Mutations in a minibinder against Niveispirillum DsbA

The target was the disulfide bond formation protein DsbA from Niveispirillum.

Target sequence: MWRRCFLILAGLLSLSLPAYGQGGAAPTFADITYGSEKAPITVVEYVALSCPHCAHFHFDTLPKLKARYIDSGQVRLVVKDIPNNAPGLRAAQLARCMGDDKHVKLYEVLYKTQAQWLNADFMMGLARIGALAGVGPAQFQACMANKQVEDFMIRRQQEAGQRHQVMGTPTFIINDGAARVEEASEAKLFAALEKLGAKPAP

Starting binder sequence: MKVRQSNSDPELLRLVPDRLEFPEDDPDRVWRRLEDYLRRRLRSRGAEVEVEPLSSDLAIVIHRIDGRRLLAAWFVE

The predicted pose of the binder on its target:
């Protein structure tokens, strides 16, 4: 019995290598993160791919946050998607469909193409975005049927509501609730960080 | 390197070649070459072009032409 465990562990480690160039990798639950795990200030941003203000923050404010506080090691940003409607949930499933190494890039594409998929025909629009990214029809259906990813997203939304009373997106929870910002406000976010001791980089 | 369009909005097939070759050996730099080419090619249409690389061999291109968004994928052959 214990000899079989050693062989299984060795074999499992070999099989755990990421599949190169294949769009069938098992979904993961890694968060998108920026900055050092050792930063004295951690910001958790709760987002949804269906949120226009979240998209605006990602492309207009996040670069400033990086330059001003993250790149100097003062702030770590953790981005947690909590979809609160069907289009947002299905977009989040698509974004995770090709594994962690493509998650951030698909996330950005889905933000930039909201006008193409955020409508009553969202499944068709998301299938089109998936096809552009190399997700064929069979893989798209498999990703939409993946209960592990769906259940993870639903649980994360429930936990954000229970732990921090997150009711909408974007919501920024700073140092586990020492501060919060409930809107995509650069001014309010930066002021909250500086109140906690962050200094803008030169 | 040789790159090709795939799954493009039909109007793009009339506006840009479906295959291009760049004197470029670095896969990560080929997408900058493509972006520069498409911006020059479509300048007379007032187009804005964004190339979003997904990997070293695949990018999605977002074109804004006449208030419309037109999408294409490009692959390294």
């Amino acid at each position: 019995m214990w000899r079989r465990c050693f062989l299984i562990l060795a074999g499992l480690l070999s099989l755990s290598l990421p599949a190169y160039g294949q769009g069938g990798a098992a979904p993961t639950f890694a968060d998108i993160t920026y900055g050092s795990e050792k930063a004295p200030i951690t910001v958790v941003e709760y987002v949804a791919l269906s949120c226009p203000h979240c998209a605006h923050f990602h492309f207009d404010t996040l670069p400033k946050l990086k330059a001003r506080y993250i790149d100097s090691g003062q702030v770590r940003l953790v981005v947690k998607d909590i979809p609160n409607n069907a289009p947002g949930l299905r977009a989040a499933q698509l974004a995770r469909c090709m594994g962690d190494d493509k998650h951030v890039k698909l996330y950005e594409v889905l933000y930039k193409t909201q006008a193409q998929w955020l409508n009553a025909d969202f499944m068709m629009g998301l299938a089109r975005i998936g096809a552009l990214a190399g997700v064929g029809p069979a893989q798209f259906q498999a990703c939409m049927a993946n209960k592990q990813v769906e259940d993870f997203m639903i649980r994360r939304q429930q936990e954000a509501g229970q732990r921090h009373q997150v009711m909408g997106t974007p919501t920024f929870i700073i140092n586990d609730g020492a501060a919060r910002v409930e809107e995509a406000s650069e001014a309010k976010l930066f002021a909250a960080l500086e109140k906690l001791g962050a200094k803008p980089a030169p | 390197m040789k790159v090709r369009q795939s799954n493009s909005d039909p109007e793009l097939l009339r506006l840009v070649p479906d295959r291009l070759e760049f004197p470029e050996d670095d896969p990560d730099r080929v997408w900058r070459r493509l972006e520069d080419y498409l911006r020059r090619r479509l300048r007379s249409r007032g187009a804005e072009v964004e190339v979003e690389p997904l990997s070293s061999d695949l990018a999605i291109v977002i074109h804004r032409i006449d208030g419309r968004r037109l999408l294409a994928a490009w692959f390294v052959e």

All structures and binding outcomes described here were predicted by computation, and none was measured experimentally.

The first design put tryptophan in place of Ala73, on strand 5 of the binder, and ranked worse than the starting sequence. Alanine had rested against target Leu132, whereas the mutant could not be placed reliably on the target. The indole ring may have been too large for the space, although there were no dependable contacts to confirm this.

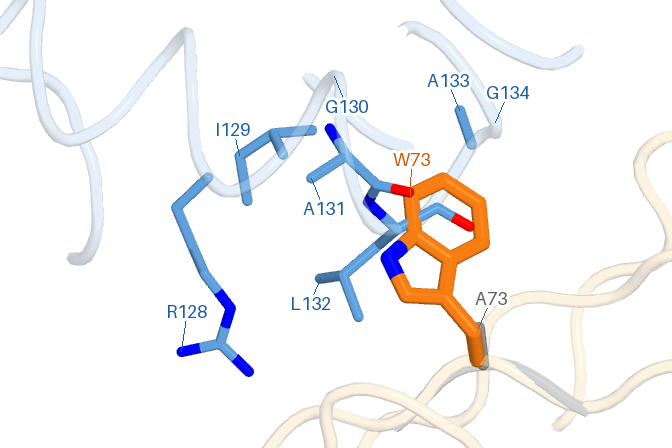
Tryptophan (orange) in place of binder Ala73 (gray), laid onto the earlier design's pose, with target residues Arg128 to Gly134 in blue. Throughout, dashed lines are the polar contacts of just the one model drawn; the text counts only contacts that most of the models share.

Glutamine in place of Arg69, also on strand 5, ranked far better. Arginine had hydrogen-bonded to the backbone of target Lys112 and, through its own backbone, to target Gln116. Glutamine kept these bonds, exchanged packing against Gln116 for a further hydrogen bond to it, and lay against target Thr113. A shorter, neutral amide probably suited this polar patch better than a positive charge beside a lysine. This design became the parent sequence, the basis for further mutation and comparison.

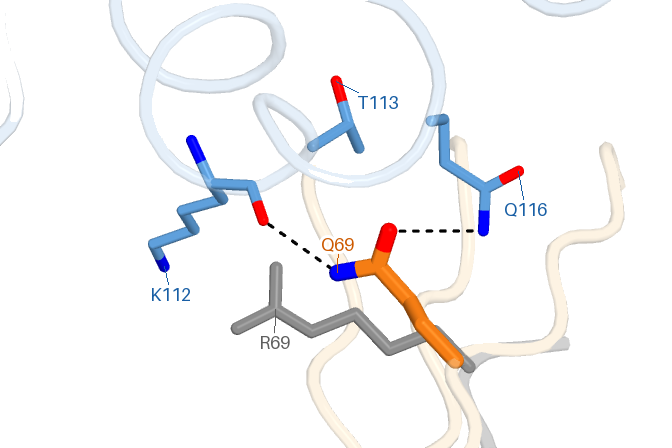
Glutamine in place of binder Arg69, with target Lys112, Thr113 and Gln116.

With valine in place of Ala72 on strand 5, the design ranked far worse than the parent sequence. Both residues only grazed target Leu132. Elsewhere, binder Arg64 and Gln69 gained contacts, but binder Asn7 lost its hydrogen bonds to target Arg128 and Ala131, and binder Asp9 lost its salt bridge to Arg128. The branched side chain may have displaced the loop carrying Asn7 and Asp9.

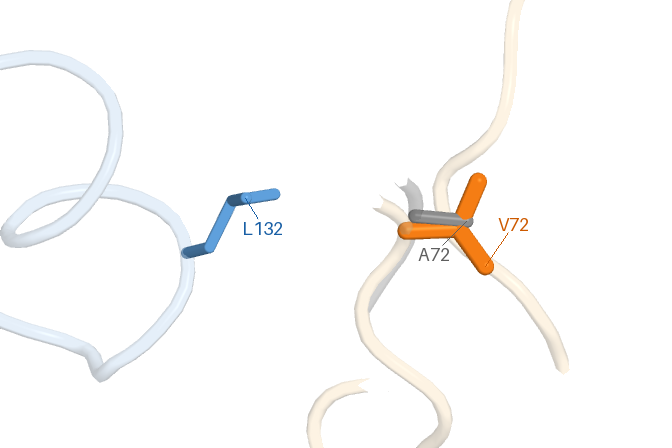
Valine in place of binder Ala72, with target Leu132.

The next design combined phenylalanine in place of Glu52 on strand 3 with asparagine in place of Leu58 on strand 4, and it ranked better. Glutamate had formed a salt bridge with target Lys112 but sat near the like charge of target Glu108. Phenylalanine gave up that bridge and packed against Glu108, Val109 and Lys112 of the target helix, presumably relieving the repulsion. Asparagine retained leucine's contact with target Ala133 and added a hydrogen bond to the backbone of target Leu132. Binder Phe75 also reached target Gly134, while binder Asn7 lost its backbone bond to target Arg128. This comparison could not divide the credit, and both mutations entered the parent sequence.

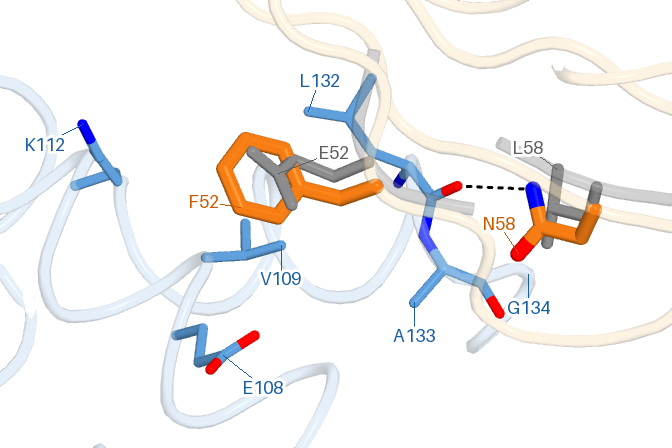
Phenylalanine in place of binder Glu52 and asparagine in place of binder Leu58, with target Glu108, Val109, Lys112 and Leu132 to Gly134.

Valine in place of Asn58, together with glycine in place of Ala72, ranked worse. Valine lost the hydrogen bond to target Leu132 and the packing against target Ala133, while glycine, like alanine, hardly met Leu132. New packing by binder Asn7 and Gln69 did not compensate. The losses at position 58 were a plausible cause, but glycine could also have loosened strand 5.

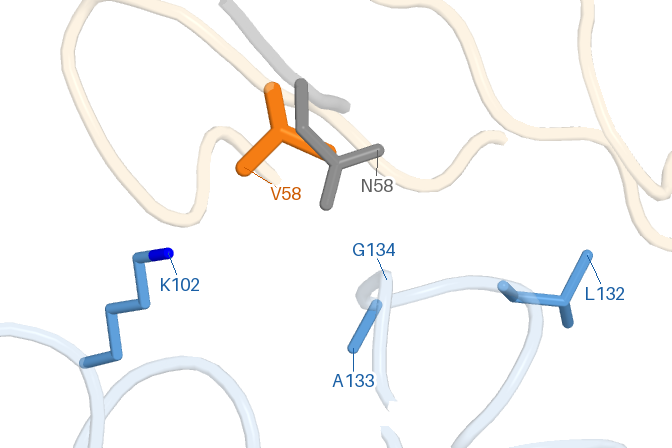
Valine in place of binder Asn58, with target Lys102, Leu132, Ala133 and Gly134.

A design with leucine in place of Ile60, on strand 4, ranked far worse. Isoleucine had sat against a nonpolar patch formed by target Val109, Leu132 and Ala133, and leucine no longer reached Ala133. Binder Asn58 also lost its hold on Leu132 and Ala133, and binder Phe52 parted from target Glu108. Since the two side chains are isomers, the fit here appeared to depend on shape as well as hydrophobicity.

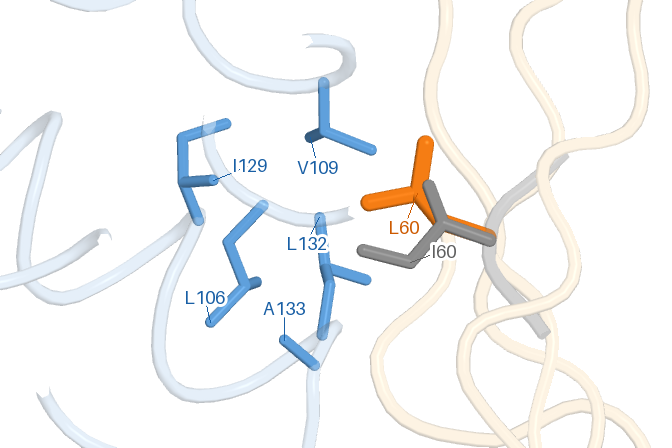
Leucine in place of binder Ile60, with target Leu106, Val109, Ile129, Leu132 and Ala133.

Methionine in place of Leu71 and serine in place of Ala73, made together on strand 5, ranked worse. Methionine preserved leucine's contacts with target Thr113, Gln116 and Leu132 and extended to target Arg128 and Ile129. Serine lay against Leu132 as alanine had. The wider contact may have been outweighed by methionine's flexibility or by a hydroxyl next to a nonpolar side chain, but the two effects could not be separated.

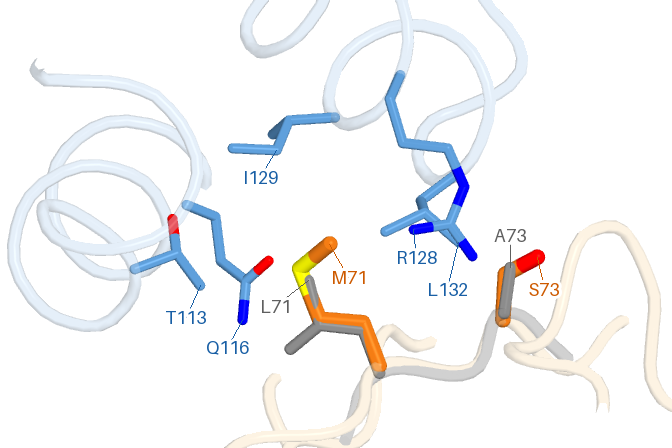
Methionine in place of binder Leu71 and serine in place of binder Ala73, with target Thr113, Gln116, Arg128, Ile129 and Leu132.

Aspartate in place of Ser56 left the ranking essentially unchanged, and the parent sequence was kept. Neither residue in this binder loop made lasting contact with the target, which probably explained why the added charge mattered little.

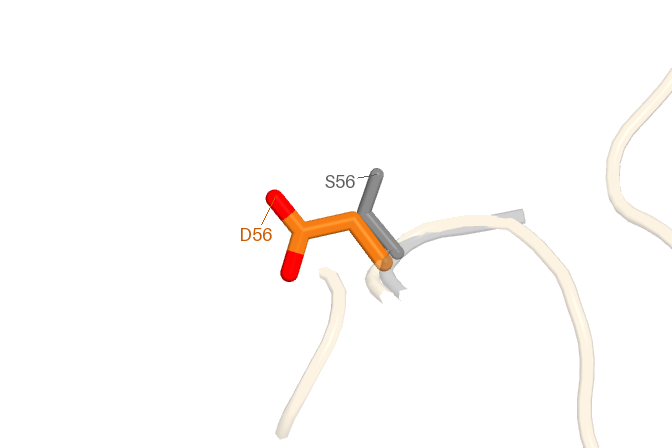
Aspartate in place of binder Ser56, with no target residue near enough to be drawn.

Glycine in place of Asn58 ranked worse. Without a side chain, the position no longer engaged target Leu132 or Ala133. Binder Phe75 also left target Gly134, although binder Asn7 regained its backbone bond to target Arg128. The asparagine seemed to help hold this part of the sheet against the end of the target helix.

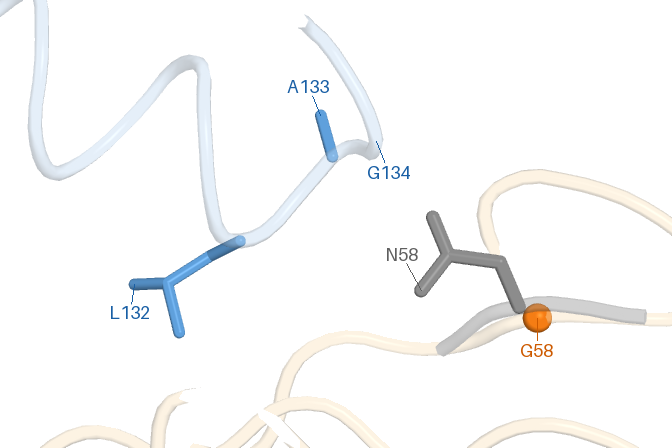
Glycine in place of binder Asn58, with target Leu132, Ala133 and Gly134.

On strand 1 of the binder, aspartate in place of Ser6 ranked about the same as the parent sequence and was not carried forward. Both residues merely brushed target Leu132, consistent with a position at the margin of the interface.

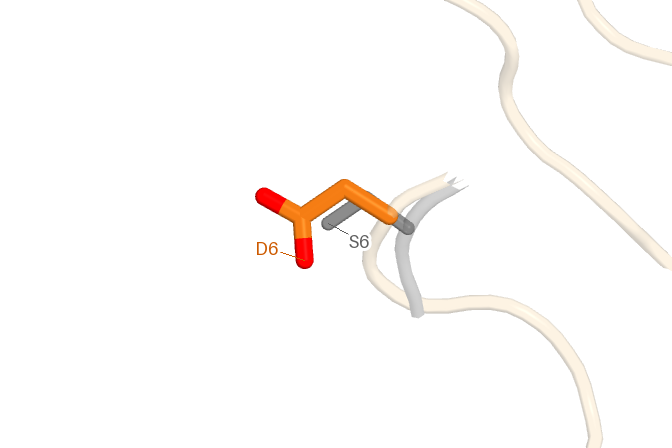
Aspartate in place of binder Ser6, with no target residue close enough to be shown.

Putting isoleucine in place of Leu71 gave a design that ranked worse. Isoleucine touched target Thr113, Gln116 and Leu132 just as leucine had, so the contacts did not explain the result. Branching nearer the backbone may have made the fit less snug.

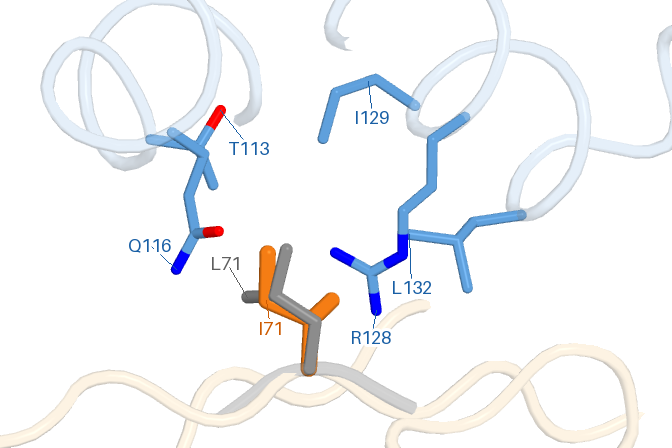
Isoleucine in place of binder Leu71, with target Thr113, Gln116, Arg128, Ile129 and Leu132.

Tryptophan in place of Glu50 on strand 3, paired with tyrosine in place of Ala73, ranked far worse. In the parent sequence, glutamate formed a salt bridge with target Lys112 and alanine met target Leu132. The mutant yielded no reliable arrangement of the complex. Removing the charge or crowding position 73 could each have been responsible, the latter in keeping with the earlier tryptophan there.

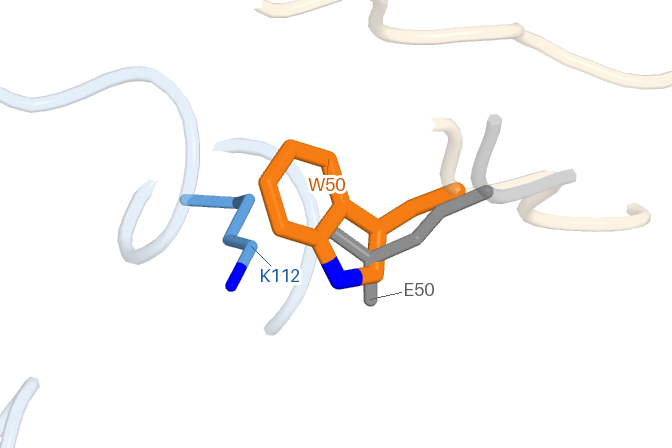
Tryptophan in place of binder Glu50, with target Lys112.

The design with glycine in place of Asp9, in a binder loop, ranked far worse. The salt bridge to target Arg128 disappeared, and glycine made no persistent contact of its own. Binder Asn7 and Glu50 gained packing, while binder Phe75 lost touch with target Gly134. Both the missing charge pair and a more flexible loop may have contributed.

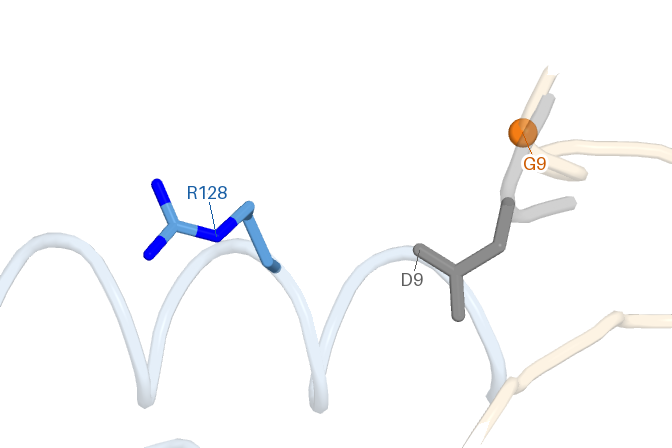
Glycine in place of binder Asp9, with target Arg128.

Leucine in place of Asn58, a return to the starting residue, ranked worse. Leucine still lay against target Ala133 but could not hydrogen-bond to the backbone of target Leu132, and binder Phe75 lost its contact with target Gly134. Because binder Phe52 remained, this comparison isolated a benefit of asparagine, most likely from its amide.

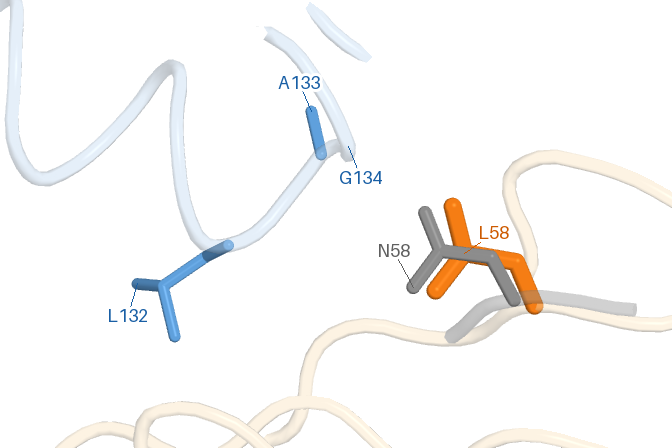
Leucine in place of binder Asn58, with target Leu132, Ala133 and Gly134.

Glycine in place of Ala73 ranked better and was carried forward. Where alanine had pressed against target Leu132, glycine scarcely touched it, but binder Asn7 now packed against target Ala131 and binder Phe75 against target Ala133. Removing the methyl group may have let the surrounding residues settle closer to the helix.

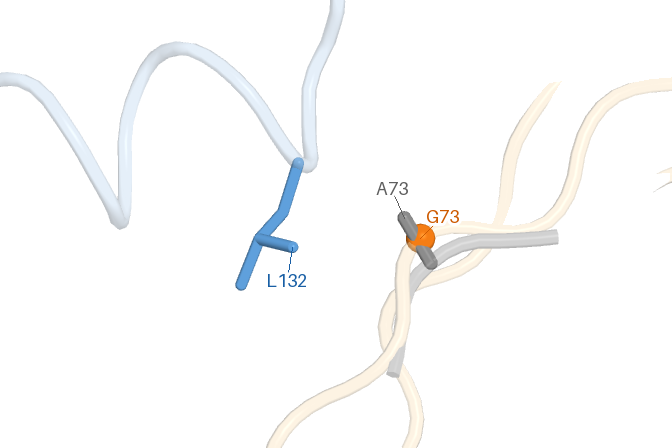
Glycine in place of binder Ala73, with target Leu132.

That design was the best overall. It carried Phe52, Asn58, Gln69 and Gly73, ranked far better than the starting sequence, and had a confidently predicted interface.

Final binder sequence: MKVRQSNSDPELLRLVPDRLEFPEDDPDRVWRRLEDYLRRRLRSRGAEVEVFPLSSDNAIVIHRIDGRQLLAGWFVE

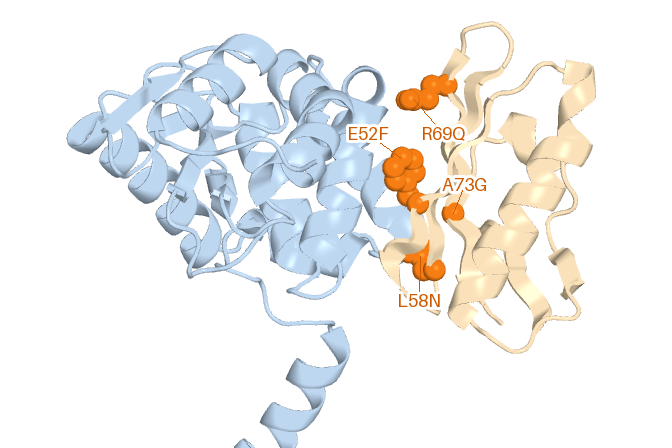
The whole final complex, with the target in pale blue, the binder in pale orange and the side chains that differ from the start as orange spheres.

Overall, the predictions favored a binder sheet laid across the target's helical surface, with nonpolar side chains covering target Val109, Leu132 and Ala133. Shape mattered, as binder Ile60 and Leu71 each outranked an isomer. Binder Leu54, Ile62 and Phe75 added packing but were never varied, and Phe52 was not tested alone. Neutral amides able to hydrogen-bond were preferred at binder position 58, facing the backbone of target Leu132, and at 69, facing target Lys112 and Gln116. Glycine was the best residue tried at 73.

The predictions also favored keeping binder Ala72 and Asp9, although the salt bridge from Asp9 to target Arg128 was not among the final contacts. Binder Glu50 remained paired with target Lys112, while extra negative charge at binder positions 6 and 56 brought no gain. The changes to avoid for predicted binding were large aromatic rings at 73, valine at 72, glycine at 9, altered branching at 60 or 71, and loss of the amide at 58 or 69.